# A helical minibinder against an E2 ubiquitin-conjugating enzyme

The starting design was an 86-residue minibinder that rested its first and third helices against an E2 ubiquitin-conjugating enzyme from Saliceae.

Target: MAASQASLLLQKQLRDLCKNPVDGFSAGLIDETNVFEWSVTIIGPPDTLYEGGFFNAIMSFPQNYPVSPPTVRFTSEVWHPNVYPDGKVCISILHPPGDDPNGYELATERWSPVHTVESIVLSIISMLSSPNDESPANVDAAKQWRENRDEFKKKVSRCVRKSQEMM

Starting binder: SREAAEERERARMRARVRVLIKKGLQRGKGMSERELEELIAEIRREIAEGERIAKTSTDELAVNNLMLVLKLLERYLERVRARARQ

Here is the predicted structure of the unmutated complex.
Amino acid sequence: MAASQASLLLQKQLRDLCKNPVDGFSAGLIDETNVFEWSVTIIGPPDTLYEGGFFNAIMSFPQNYPVSPPTVRFTSEVWHPNVYPDGKVCISILHPPGDDPNGYELATERWSPVHTVESIVLSIISMLSSPNDESPANVDAAKQWRENRDEFKKKVSRCVRKSQEMM
Amino acid sequence: SREAAEERERARMRARVRVLIKKGLQRGKGMSERELEELIAEIRREIAEGERIAKTSTDELAVNNLMLVLKLLERYLERVRARARQ
């Protein structure tokens, strides 16, 4: 069976991560026969509310990768303005460029085929360090972040503890 | 059978890895510098054993996650040692 362009690219990225591990996360295949479904584990960044969390996520790649972005879904509970209640991550680099027809946007951070598993996960780690409440995926979390930081901290602390216990 | 015994060995490894990950995530809570060094050494031995016997992606994910925790603890130990020198 001939390997697809997407499959070959993902196999290369997997080898690259194995050879050169990146601090802050680990990644691997859920099933060795399916390169389109990855398990990712993210350590909550130091000096953030998420510090010490051990958060699991699944990256699912489309058949036309890298033309279309993957989806990333936390399977651990993550209370965050940019994470939907069902775990789906909502950051600009995972959004297809469909609303901007001019084709040249140096300041726009939508999906581009140059992004890799590494760059995507590092962007998610950055998201944990700096919540963006302007286009929230979780309106309740965004409201708490702005208006009731103590309750936000309590909910995040519970997420961190649960992530460590669910192992 | 031999194959069944090997799978039981890998399952036991995954269980030990889970315990070590939990200990590591507590960042040596209540541990002396020496106890932290001993935990790091234990984790390194388990990673080496896991790499030797791993067969499936489930085995490899367990080992990879333990390696992630190892890096976290090595950084923490360096900070503990730096404070001790003050």
């Amino acid at each position: 069976m001939a390997a697809s362009q997407a499959s070959l690219l993902l196999q290369k990225q997997l080898r690259d991560l194995c050879k050169n591990p990146v601090d802050g996360f680990s990644a691997g295949l859920i099933d060795e026969t399916n390169v389109f479904e990855w398990s990712v584990t993210i350590i909550g960044p130091p000096d953030t509310l998420y510090e010490g969390g051990f958060f699991n996520a699944i990256m699912s790649f489309p058949q036309n990768y890298p033309v279309s972005p993957p989806t990333v879904r936390f399977t651990s509970e993550v209370w965050h303005p940019n994470v939907y209640p069902d775990g789906k991550v909502c950051i600009s680099i995972l959004h297809p460029p469909g609303d901007d027809p001019n084709g040249y946007e140096l300041a726009t951070e939508r999906w581009s085929p140059v992004h890799t598993v590494e760059s995507i996960v590092l962007s998610i780690i950055s998201m944990l360090s700096s919540p963006n409440d302007e286009s929230p995926a979780n309106v309740d979390a965004a409201k708490q972040w702005r208006e009731n930081r103590d309750e936000f901290k309590k909910k995040v602390s519970r997420c961190v503890r649960k992530s460590q216990e669910m192992m | 059978s031999r194959e069944a015994a090997e799978e039981r060995e890998r399952a036991r490894m995954r269980a030990r890895v889970r315990v070590l990950i939990k200990k590591g995530l507590q960042r040596g809570k209540g541990m002396s510098e020496r106890e932290l060094e001993e935990l790091i050494a234990e984790i390194r031995r388990e990673i080496a054993e896991g790499e030797r016997i791993a067969k499936t992606s489930t085995d490899e994910l367990a080992v990879n996650n333990l390696m992630l925790v190892l890096k976290l603890l090595e950084r923490y130990l360096e900070r503990v040692r730096a404070r001790a020198r003050q």

Helix 3 crossed the target's strands, with binder L61, L68 and V69 supplying nonpolar contact and N65 hydrogen-bonding to target S26 and T41. Helix 1 lay against target F54, Q164 and M167. Every structure here, like every gain, loss or neutral effect, was a computational estimate rather than a measurement.

Each mutant was compared with the baseline, the best design up to that point. Residues belong to the binder unless labelled as the target's.

## Helix 1 and its neighbours on helix 3

The swaps L25A and R27P together produced a large predicted loss. A25 still reached target F54 and Q164, but P27 gave up the salt bridge to target E51, and I21 and N65 left target F54. Proline may also have strained helix 1.

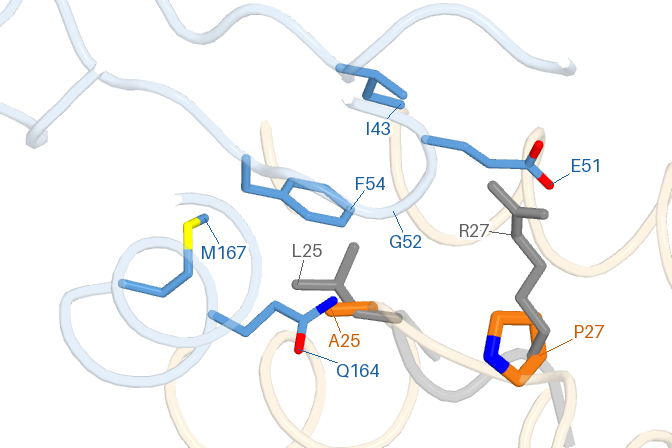
L25A and R27P near target E51, F54 and Q164, with old side chains gray, new ones orange and target residues blue. Only one of the repeated predictions is pictured each time, with dashes for its possible hydrogen bonds; the text goes by what most predictions agree on, which may be fewer bonds.

With I21F, S57E and K71R, computed binding went down sharply. I21 had touched target F54 and M167, S57 had hydrogen-bonded to target E32, and K71 had grazed target D23. The mutant could not be placed reliably, so repulsion between E57 and the target's acidic loop was only a possibility.

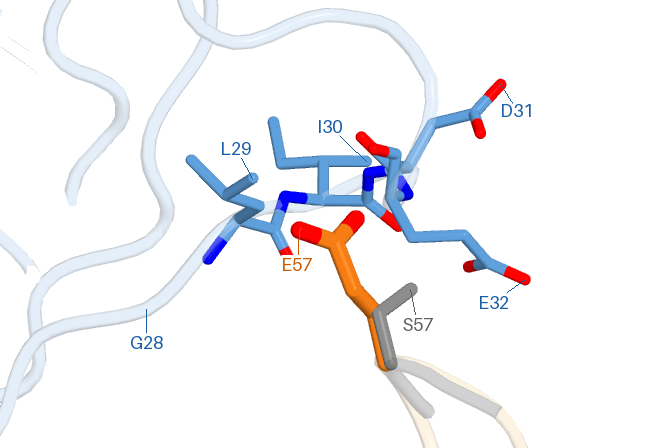
S57E laid onto the baseline's pose, beside target D31 and E32.

Combining R18P with V69M was predicted to be very harmful. Position 18 lost contact with target M167, while M69 stayed against target F54. Proline lacks the amide hydrogen a helix relies on, making it a plausible but unproven culprit.

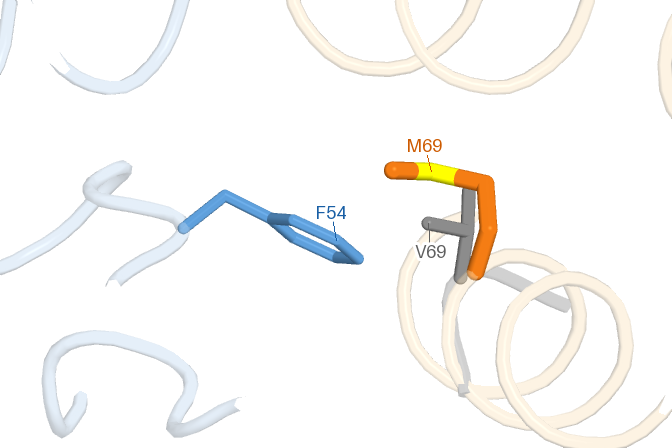
V69M next to target F54.

## The target's strands and C-terminal end

N65Y with K71H greatly reduced predicted binding. N65 had bonded to the hydroxyls of target S26 and T41, whereas K71 had been peripheral. No dependable model emerged, but tyrosine may have been too bulky for the asparagine's place.

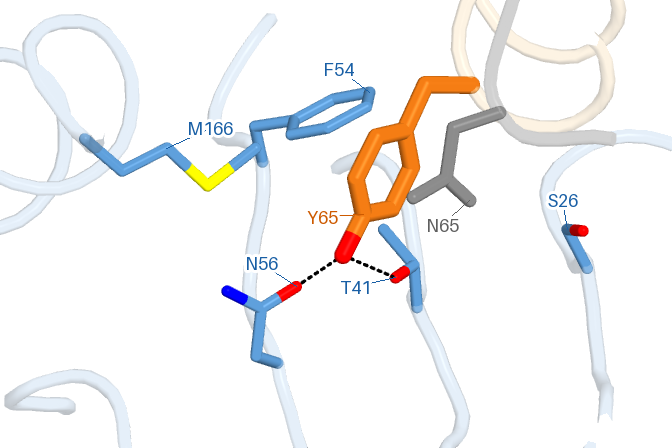
N65Y among target S26, T41 and F54.

N65V alone was computed to be strongly unfavorable, again leaving the binder's placement uncertain. Valine is compact, but its side chain cannot hydrogen-bond to target S26 or T41. This suggested that polarity mattered at position 65, beyond any limit on size.

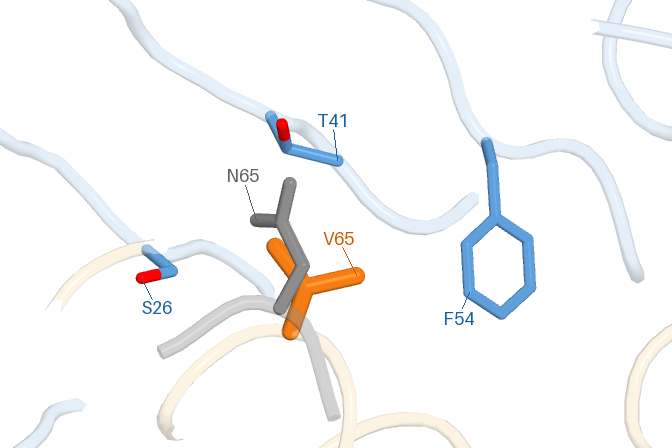
N65V facing target S26, T41 and F54.

N64S improved predicted binding and became the baseline. Asparagine had brushed target S26 and A27, and serine only skimmed the former, so local contacts explained little. Elsewhere, K29 replaced R27 as the partner of target E51, and L25 gained a backbone hydrogen bond with target Q164.

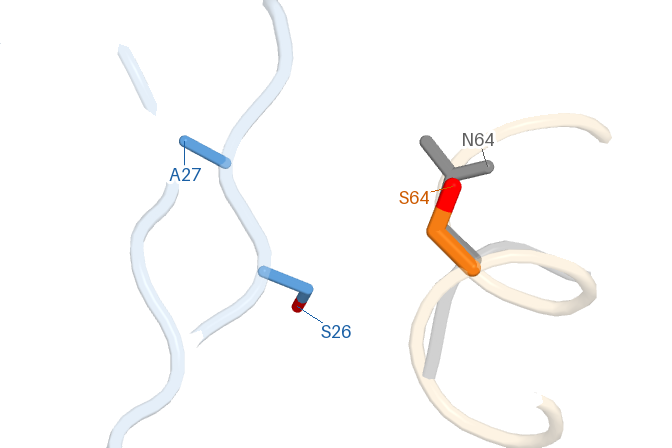
N64S beside target S26 and A27.

R18L brought a predicted loss. Leucine still touched target M167 but could not reproduce arginine's hydrogen bond to that residue's backbone. The new links from L25 and K29 also vanished, suggesting that helix 1 had shifted.

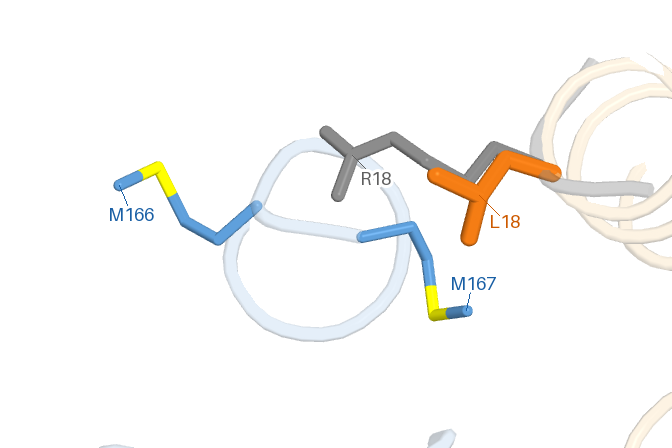
R18L near target M166 and M167.

The mutant carrying I21Y, N65Y and Y76Q fell far below the baseline in predicted binding. I21 had met target F54 and M167, while Y76 had hardly reached target E51 and G52. No trustworthy arrangement was found, though removing N65's hydrogen bonds was again a reasonable suspect.

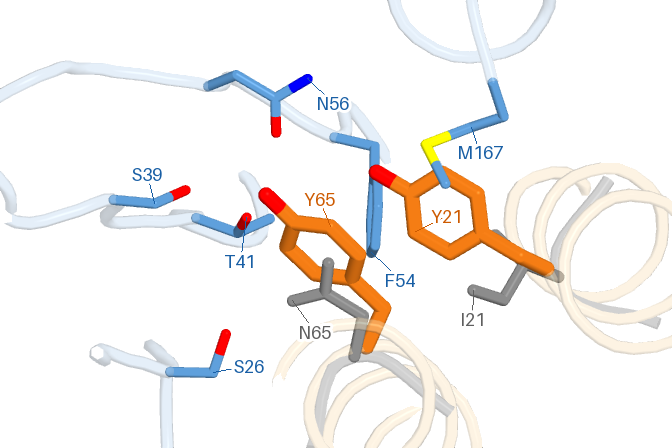
N65Y and I21Y laid onto the baseline's pose, near target S26, T41, F54 and M167.

L61H with N65D gave a predicted gain, and both swaps were carried forward. Leucine had simply rested on target G28 and S39. Histidine kept those contacts, reached target A27 and hydrogen-bonded to target S26 and T41, while D65 retained the asparagine's bonding partners. A polar ring seemed well suited to this hydroxyl-rich surface, although neither swap was tested alone.

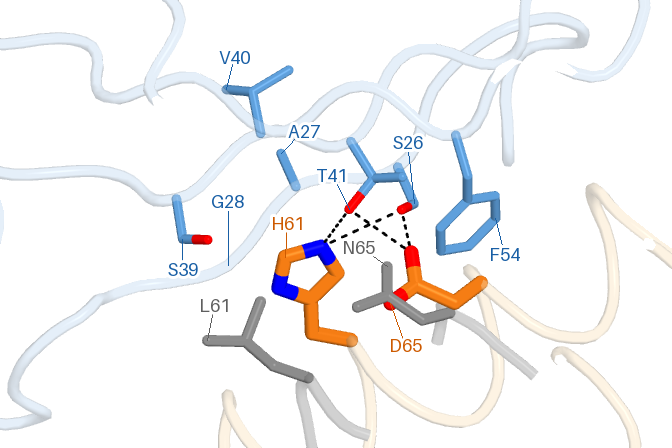
L61H and N65D over target S26, A27, G28, S39 and T41.

## Along the length of helix 3

Computed binding went down with S57A, M67S and K71I. A57 lost serine's hydrogen bond to the backbone of target L29, and S67 no longer reached target P21. H61's bond to target T41 also disappeared. I71 settled against target D23 and I43, apparently without making up the difference.

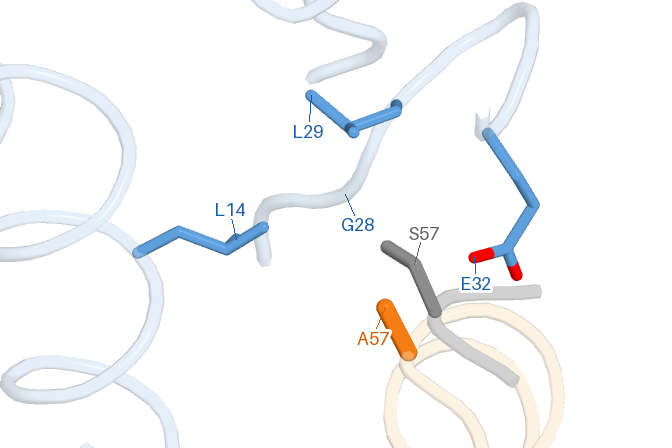
S57A near target L14, L29 and E32.

S64H, D65S and R75I were together computed to be favorable, giving a new baseline. Position 64, previously marginal, now lay against target C18 and P21. S65 kept the hydrogen bond to target S26 but left target T41 and F54. I75 stayed on target P46 and gave up the salt bridge to target D47. The surface covered by histidine may have outweighed these losses, but its contribution was not isolated.

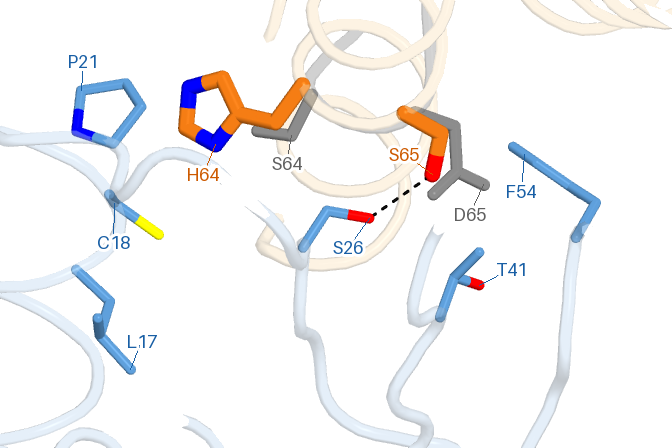
D65S and S64H with target C18, P21, S26 and T41.

## The rim and the patch around target F54

Q26F left predicted binding essentially unchanged and was not kept. Glutamine had hydrogen-bonded to the backbone of target Q164, whereas phenylalanine leaned on target Q164 and E165. Broader contact may have offset the missing bond.

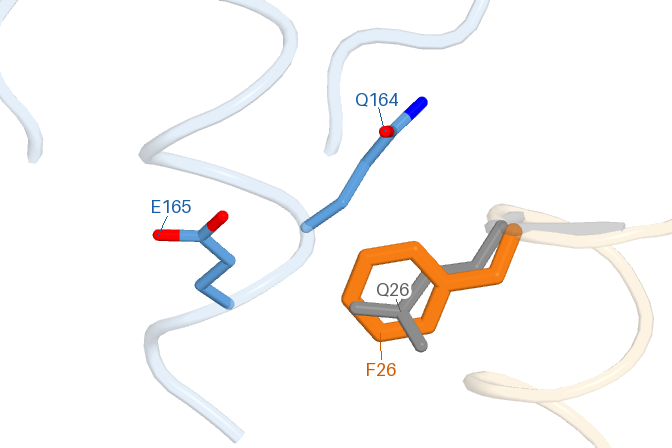
Q26F beside target Q164 and E165.

The single swap R79Y caused a large predicted loss. Arginine had formed salt bridges with target D47 and E51, which neutral tyrosine cannot do. The mutant had no reliable docked structure, but the result suggested that this acidic patch favored a positive partner.

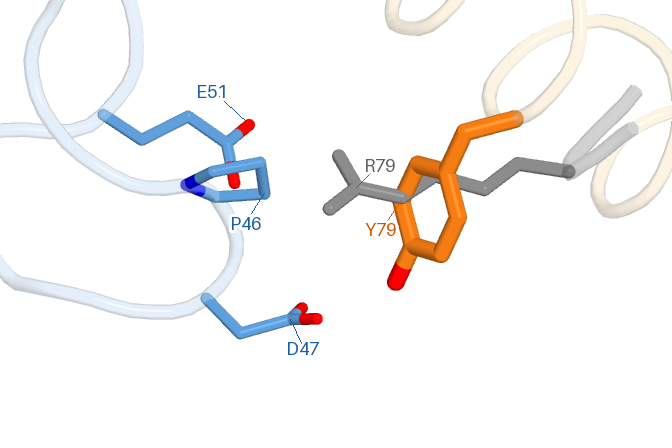
R79Y laid onto the baseline's pose, near target P46, D47 and E51.

Predicted binding was much reduced by S57M, S65I and Y76H. M57 kept contact with target L14 but lost the hydrogen bonds to target L29 and E32. I65 traded its bond to target S26 for nonpolar contact with target T41 and F54, and H76 made no lasting contact. The lost polar interactions offered a likely explanation, echoing N65V.

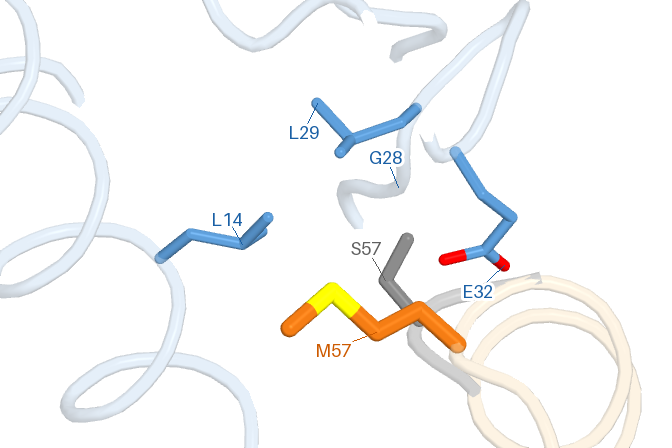
S57M among target L14, L29 and E32.

K29T, E60Y and V69R were jointly predicted to be very harmful. T29 lost the salt bridge to target E51, while position 60 remained against target C18. R69 kept valine's contact with target F54 and reached target M167, but I21 and L25 both left target F54. The long, charged side chain may have disrupted that nonpolar cluster.

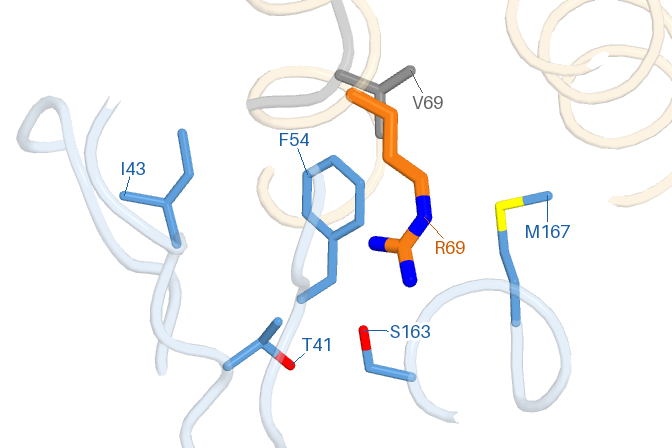
V69R near target F54 and M167.

## The interface as a whole

The best design came from the S64H, D65S and R75I mutant. It differed from the start by L61H, N64H, N65S and R75I, had a confidently modelled interface and showed greatly improved predicted binding.

Final binder: SREAAEERERARMRARVRVLIKKGLQRGKGMSERELEELIAEIRREIAEGERIAKTSTDEHAVHSLMLVLKLLEIYLERVRARARQ

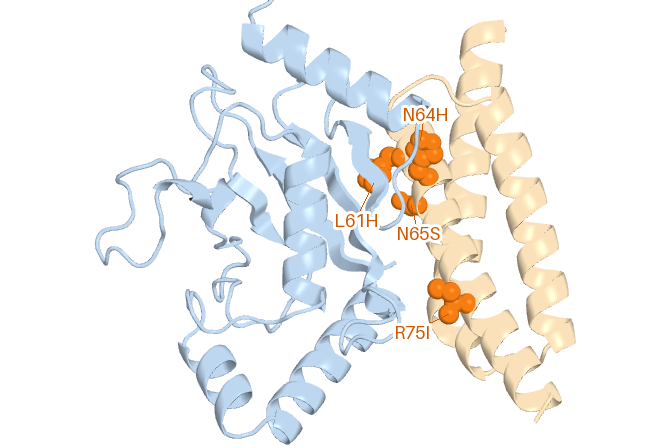
The final complex, with the target pale blue, the binder pale orange and side chains that differ from the start as orange spheres.

The predictions favored a polar centre over the target's strands: histidine at binder position 61 and a small hydrogen-bonding residue at 65, with H64 alongside covering target C18 and P21. Nonpolar side chains flanked it, with I21, L25 and V69 on target F54, and L68 and L72 on target I43. At the edges, the favored design kept S57 bonded to target L29 and E32, and the positive K29 and R79 facing the target's acidic D47 and E51 patch.

The clearest things to avoid, each shown by a single swap, were valine at 65, tyrosine in place of R79 and, less severely, leucine at 18. Combined swaps argued more tentatively against prolines in helix 1, bulky residues at 65, replacing S57 and putting charge against target F54.